Engineer: A loop tryptophan sits amid helices and strands at this site on the target, a thioesterase superfamily protein.

The target sequence is: MAVYRHRVRYHEADAQGFLFNSRYLELADVAMTEFFRSLGWPYRELIACGADPAVVSAHVTYVKPARFDDVLDVDVRCSRVGRSSFQLDMTVTRDADTIALMELVYVNVDAEAARSRPLPEAVAEVLRECAARSANDGEDG

The starting nanobody, numbered sequentially rather than by an antibody scheme, is: QLQLVESGGGLVQAGGSMRLSCAASGTSFVGLMGWHRQAPGKQRELVARIYKKVTYYDDSVKGRFTISRDNTKNTVYLQMNSLKVEDTAVYYCAAFARYDSPETLLYSQYWGQGTQVTVSS

Predicted starting complex, target first:
Amino acid sequence: MAVYRHRVRYHEADAQGFLFNSRYLELADVAMTEFFRSLGWPYRELIACGADPAVVSAHVTYVKPARFDDVLDVDVRCSRVGRSSFQLDMTVTRDADTIALMELVYVNVDAEAARSRPLPEAVAEVLRECAARSANDGEDG
Amino acid sequence: QLQLVESGGGLVQAGGSMRLSCAASGTSFVGLMGWHRQAPGKQRELVARIYKKVTYYDDSVKGRFTISRDNTKNTVYLQMNSLKVEDTAVYYCAAFARYDSPETLLYSQYWGQGTQVTVSS
């Protein structure tokens, strides 16, 4: 499900006119925030309930270039939920074309203690429901 | 644009039951839905919410209230049993819905107009 739409800005394109490779990680960060918003946790509410995700791994596959003024959709799917971690798989599209694929692994951190902590159960339950729907499609009307 | 319409409120005796309904209409995708309430002189508070099969209830209503959803009608229900005077409030339907345009996609929280529930002793 698409959670974010982005128009590529002039300053985001490299000398070849393509969206610079590191900008995809910025799209991923915004998309993660919008994903949780779509589940009822705007950023401040997410943090307040004890979910403070930090990226620990990012894999990006660049399928086709994106260019200045392109409109990109970012689709987010939860593929794995652990005790303190989860994975989001993101697809960047322009119209029907796949532009990039991203796999992001997050860990819930206690920023003050600089260490991981278990996901709040309310968040984990929703993430597991998202992941189950991805694996068991056919019940969601 | 998304519209939320509540129904089912009214006056009920303590110990009684009542069922609220909220229908979502429009072309927006509707993900999470729920119920909030605001008692006289108090802040609006979350009562219950539902995302697919996952439910949440405020401690004050757990075991007495049941939230359910009919996805084919984009309608959410709140079954309220064993009602107490303290449950007296305006009940608001809430939904997080997606608004699409050629250049933007936004999830926002939408609210209904509210329905009064009054529990008499």

Analyst: Every structure and outcome here comes from comparing computed models, and none is measured.

Engineer: Binder L105, in CDR3, rests against target A2, V3 and R5. Does L105Y leave predicted binding better or worse?

Analyst: Worse. The model finds no reliable pose, so contacts cannot explain it.

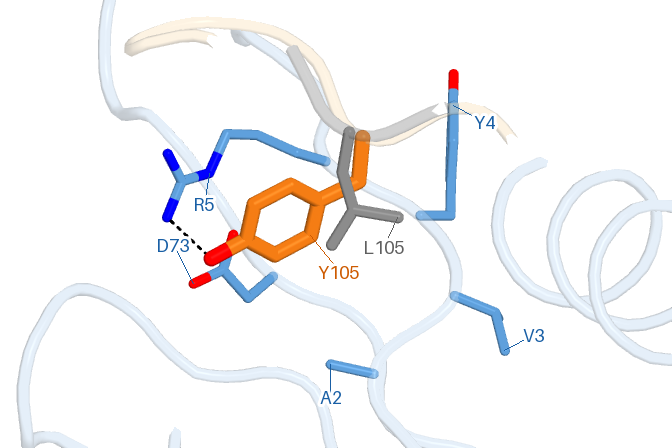
L105Y near target A2 to R5, with the old side chain gray, the new one orange and target residues blue. Dashes in these pictures mark polar contacts in a single prediction; some don't hold up in repeat predictions, and the text doesn't count them.

Engineer: Gain, loss or no change from L105W, at the same leucine?

Analyst: A large predicted loss, again without a settled pose. This spot may accommodate leucine more easily than aromatic rings.

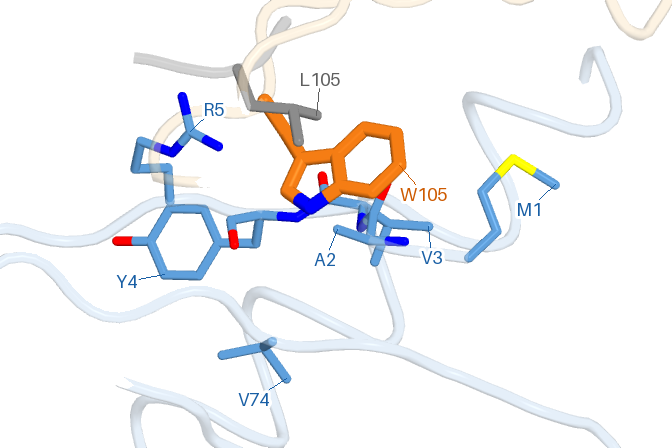
L105W overlaid on the earlier pose, near target M1 to R5.

Engineer: Binder R49, in CDR2, contacts target W41, and F96, in CDR3, meets target R37, G40 and P42. How would you classify R49F with F96E?

Analyst: Strongly affinity-reducing in the prediction. The pose is uncertain, and neither mutation can be blamed alone.

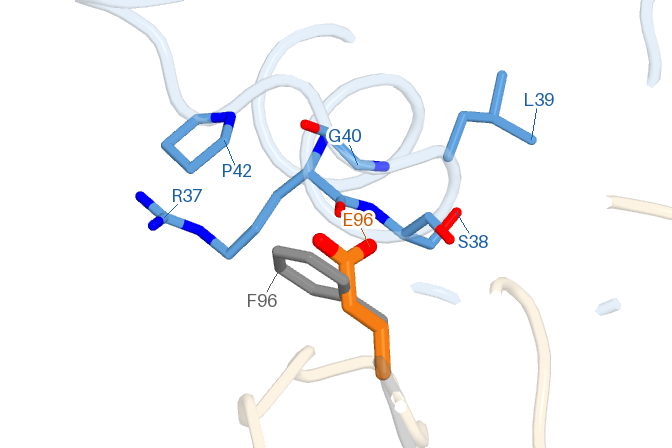
F96E overlaid on the earlier pose, near target R37, G40 and P42.

Engineer: Would you expect R49S alone to loosen the hold?

Analyst: Yes, the modelled hold loosens greatly, with no dependable pose. Serine is probably too short to reach target W41.

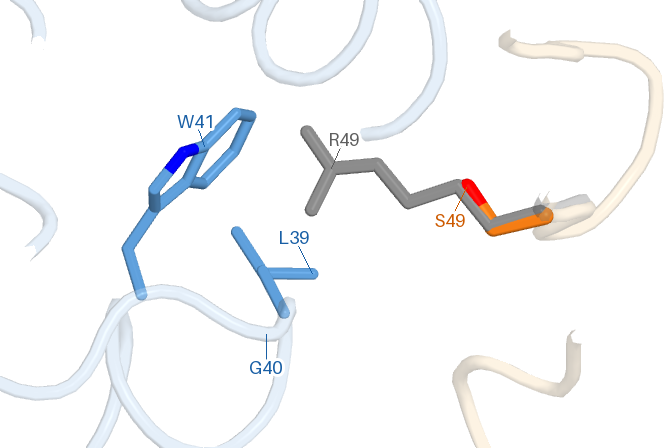
R49S overlaid on the earlier pose, near target L39, G40 and W41.

Engineer: Binder K52, in CDR2, contacts target E129 and forms a salt bridge with D140. Will K52G, with F96Y beside target G40, strengthen engagement?

Analyst: Yes, in the prediction, making this the best design so far. G52 only grazes target E129 and R133, Y96 lies against target G40, and binder K53 gains a backbone hydrogen bond to target E129. Glycine may let the loop resettle, but the two effects are not separated.

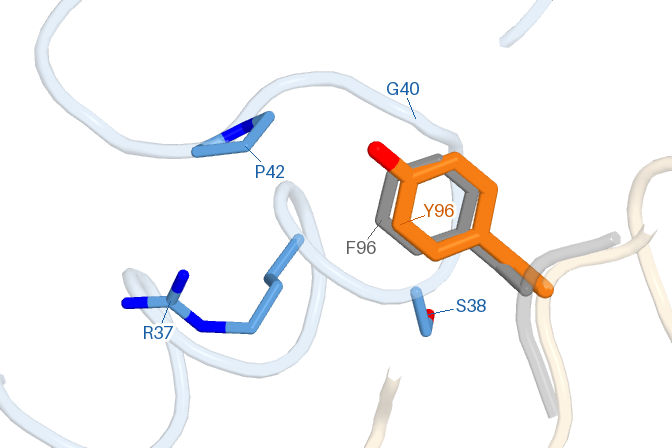
F96Y near target R37, S38, G40 and P42.

Engineer: Binder L32, in CDR1, now only brushes target S38, L39 and G40. Is L32A better or worse?

Analyst: Predicted better, and it is kept. A32 contacts target L39 and makes a backbone-to-backbone hydrogen bond with S38. Binder Y96 adds contacts with target S38 and P42, and binder Y107 a backbone hydrogen bond to target E34. A smaller side chain likely lets the backbones approach.

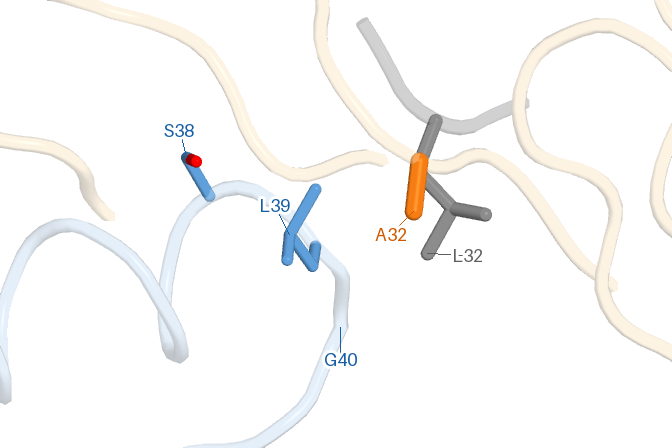
L32A near target S38, L39 and G40.

Engineer: Binder T104, in CDR3, grazes target R5. Gain, loss or no change from T104D?

Analyst: A large computed loss, with no reliable pose to explain it. A nearby arginine does not guarantee that an acid helps.

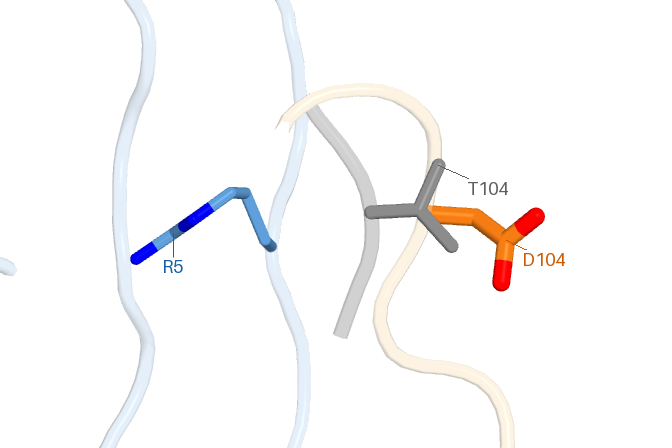
T104D near target R5.

Engineer: Binder R98, also in CDR3, lightly touches target A2. How does R98K classify?

Analyst: As sharply reducing predicted affinity. K98 skims target M1 and A2, and binder D100 gains a salt bridge with target R5, so the contacts leave the drop unexplained.

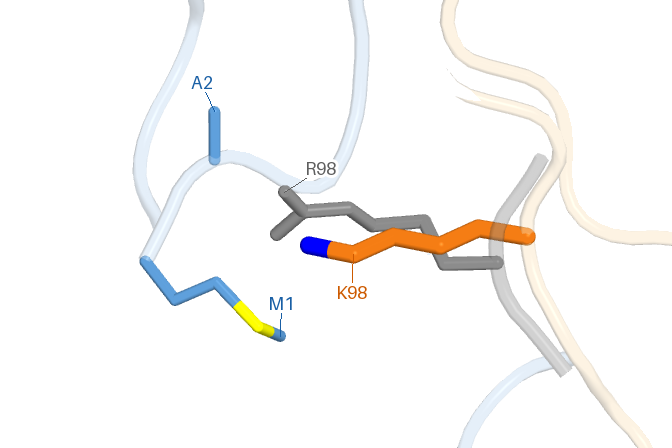
R98K near target M1 and A2.

Engineer: Binder L106, in CDR3, hardly reaches target V3 and E34. Would L106G loosen the hold?

Analyst: No, the predicted hold tightens greatly, and this becomes the best design so far. G106 has the same faint contacts. The benefit may lie in loop shape, since glycine permits backbone angles that leucine resists.

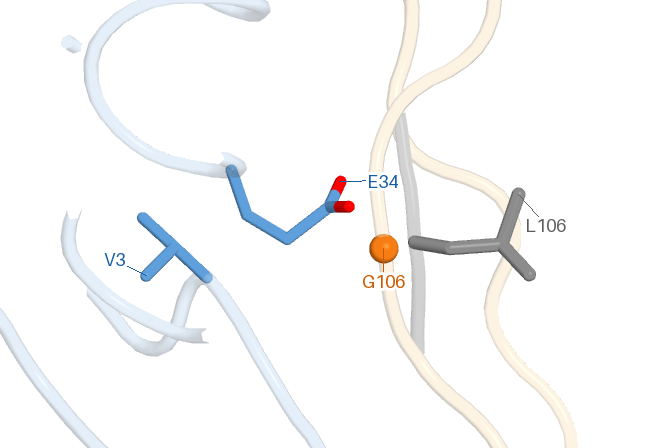
L106G near target V3 and E34.

Engineer: Binder F29, in CDR1, leans on target M1, and binder R49 still meets target W41. Will F29Y with R49K engage the target more strongly?

Analyst: Yes, according to the model, and both carry forward. Y29 stays on target M1. K49 lies against target G40 and W41, hydrogen-bonds to the G40 backbone and forms a salt bridge with E45. Binder Y56 picks up target W41 and A122, while binder Y96 loses target S38. The new bonds suggest lysine matters, though no variant isolates it.

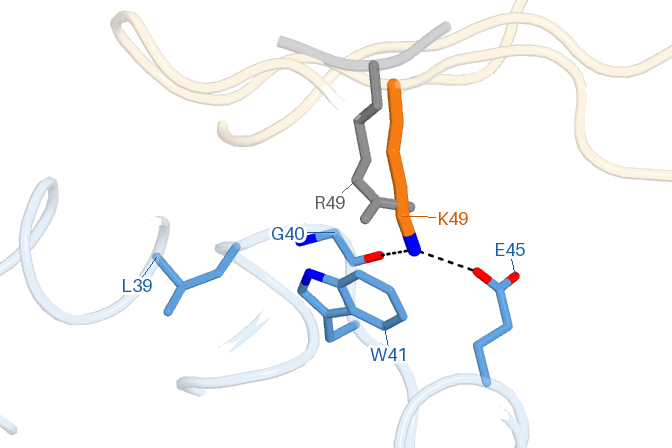
R49K near target G40, W41 and E45.

Engineer: Back at binder T104, on the fringe of target R5, is T104Q better or worse?

Analyst: Neither; predicted binding is about equal, so threonine stays. Glutamine also just grazes target R5. The position seems to tolerate a neutral polar residue better than aspartate.

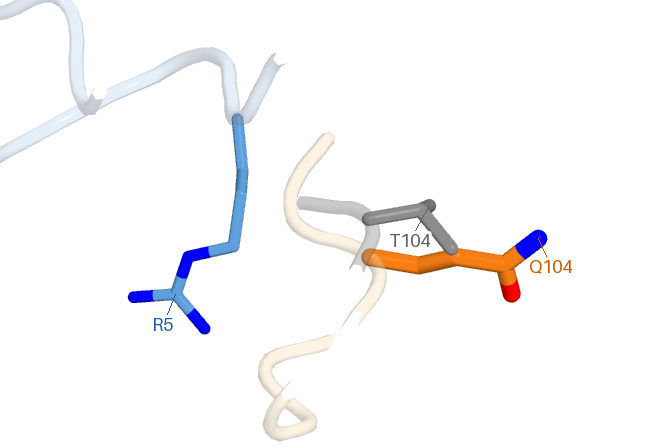
T104Q near target R5.

Engineer: In CDR2, Y51 nestles against target L39, V126, E129 and C130, while binder T55 has no steady contact. Gain, loss or no change from Y51F with T55Y?

Analyst: A large predicted loss. F51 keeps those contacts and adds target R133, and Y55 finds no steady partner. The contacts do not reveal whether the missing hydroxyl or the added ring is responsible.

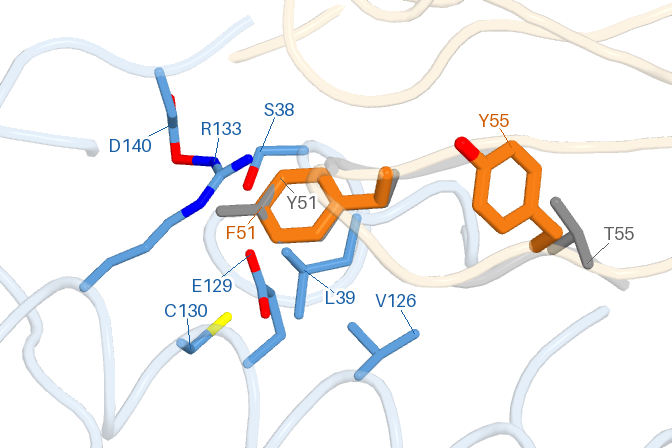
Y51F and T55Y with target L39, V126, E129, C130 and R133.

Engineer: Binder Y29 sits against target M1. How would you classify Y29I?

Analyst: Neutral for predicted affinity, so tyrosine remains. Isoleucine also contacts target M1, suggesting that a ring is unnecessary there.

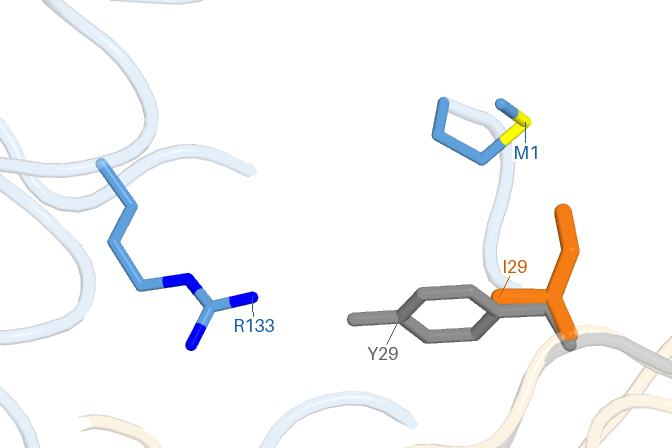
Y29I with target M1 and R133.

Engineer: Binder K49 engages target G40, W41 and E45. Would K49V loosen the hold?

Analyst: Yes, the computed hold is far looser. V49 only brushes target L39 and G40. Binder K53 loses target E129, although binder Y96 regains target S38. Like serine, valine probably lacks the reach and positive charge that suit this spot.

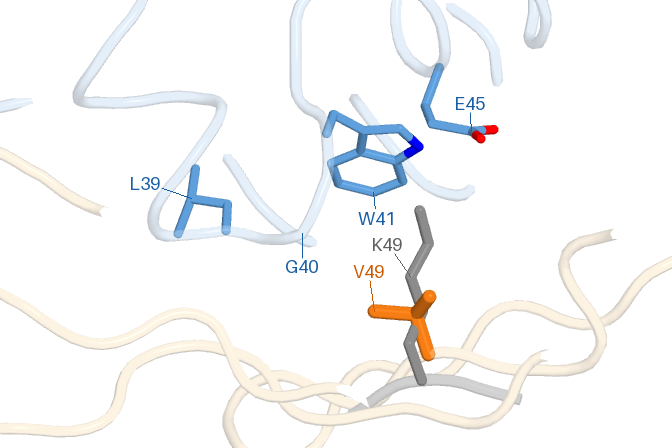
K49V with target L39, G40, W41 and E45.

Engineer: Binder L105 now lies along target A2 to R5, bonding backbone to backbone with R5. Will L105P strengthen engagement?

Analyst: No, predicted engagement weakens. P105 keeps that bond but loses target A2 and V3. Binder S101 loses its hydrogen bond to target R5, binder E103 loses its salt bridge with target R7, and binder R98 shifts from target M1 to V3. Proline's rigid ring may distort the loop.

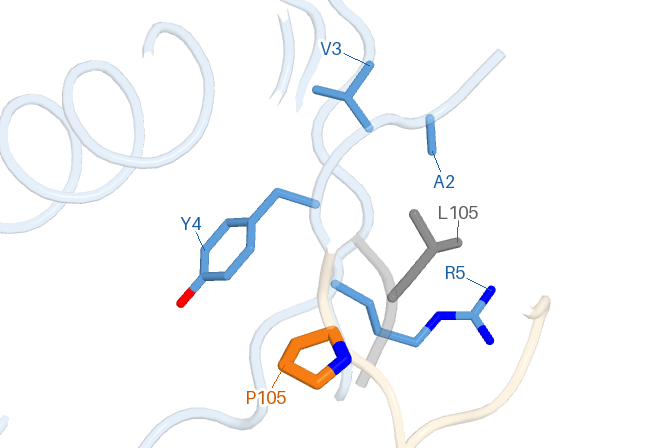
L105P near target A2, V3, Y4 and R5.

Engineer: Binder V54, in CDR2, touches target E125, V126 and E129 on a helix. Is V54T better or worse?

Analyst: Neither; modelled binding looks about equal, and valine stays. T54 hydrogen-bonds to target E129 and binder Y51 to target R133, but binder Y51 and K53 stop packing against E129. The gains and losses may cancel.

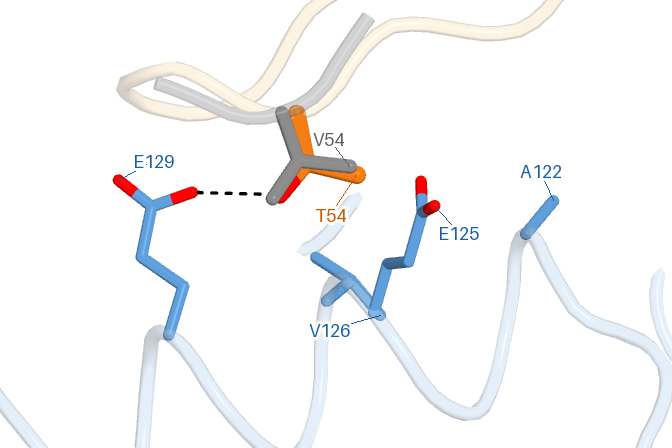
V54T near target E125, V126 and E129.

Engineer: Binder Y96 covers target R37, G40 and P42, and binder L105 still lines target A2 to R5. Gain, loss or no change from Y96N with L105Y?

Analyst: A predicted loss. N96 keeps only target R37. Y105 retains leucine's contacts and hydrogen-bonds to target D73, and binder P102 and T104 gain hydrogen bonds to target R5. However, binder Y29 and R98 lose target M1, and binder D100 loses its salt bridge with target R5. Lost packing may outweigh the added bonds, and either mutation could contribute.

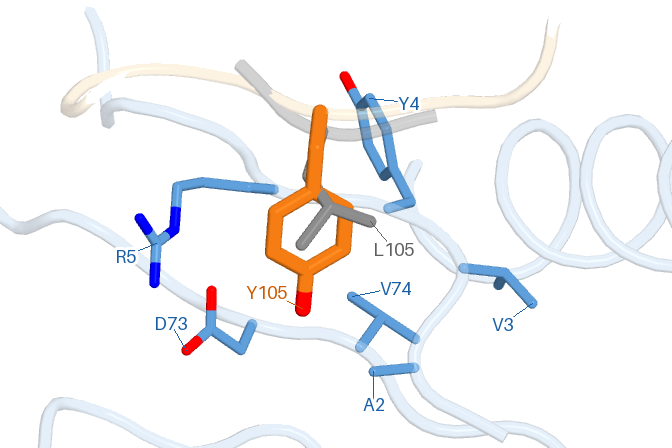
L105Y near target A2 to R5 and D73.

Engineer: Which design ranks best overall?

Analyst: The one carrying F29Y, L32A, R49K, K52G, F96Y and L106G. It is predicted to bind far better than the start, with a confidently modelled interface.

Its sequence is: QLQLVESGGGLVQAGGSMRLSCAASGTSYVGAMGWHRQAPGKQRELVAKIYGKVTYYDDSVKGRFTISRDNTKNTVYLQMNSLKVEDTAVYYCAAYARYDSPETLGYSQYWGQGTQVTVSS

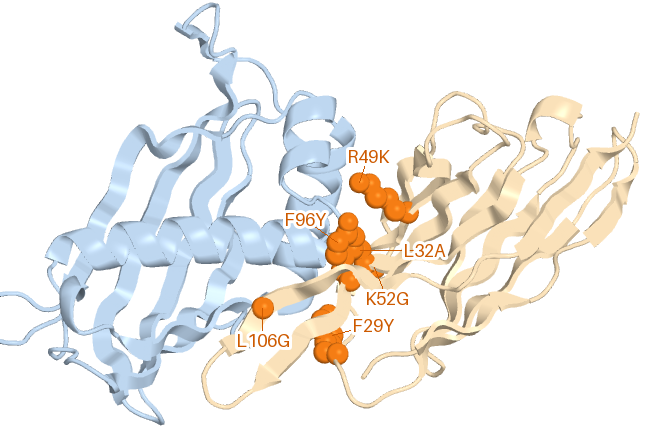
The whole final complex, with the target pale blue, the binder pale orange and side chains that differ from the start as orange spheres.

Engineer: What does this target want from a binder?

Analyst: The predictions favor a long, positive side chain at binder position 49, reaching target G40, W41 and E45, with aromatic rings nearby at binder 56 and 96. They favor leucine at binder 105 along the target's first strand, where binder D100 and E103 pair with target R5 and R7. Binder Y51, K53 and V54 cover the helix around target E129, and binder R98 and Y107 meet the target's N-terminal stretch.

They also favor small residues where leucine makes little contact: alanine at binder 32 and glycine at 106. Binder positions 29, 54 and 104 allow some variation. The binder changes to avoid are short side chains at 49, aromatics or proline at 105, aspartate at 104, lysine at 98, and Y51F combined with T55Y.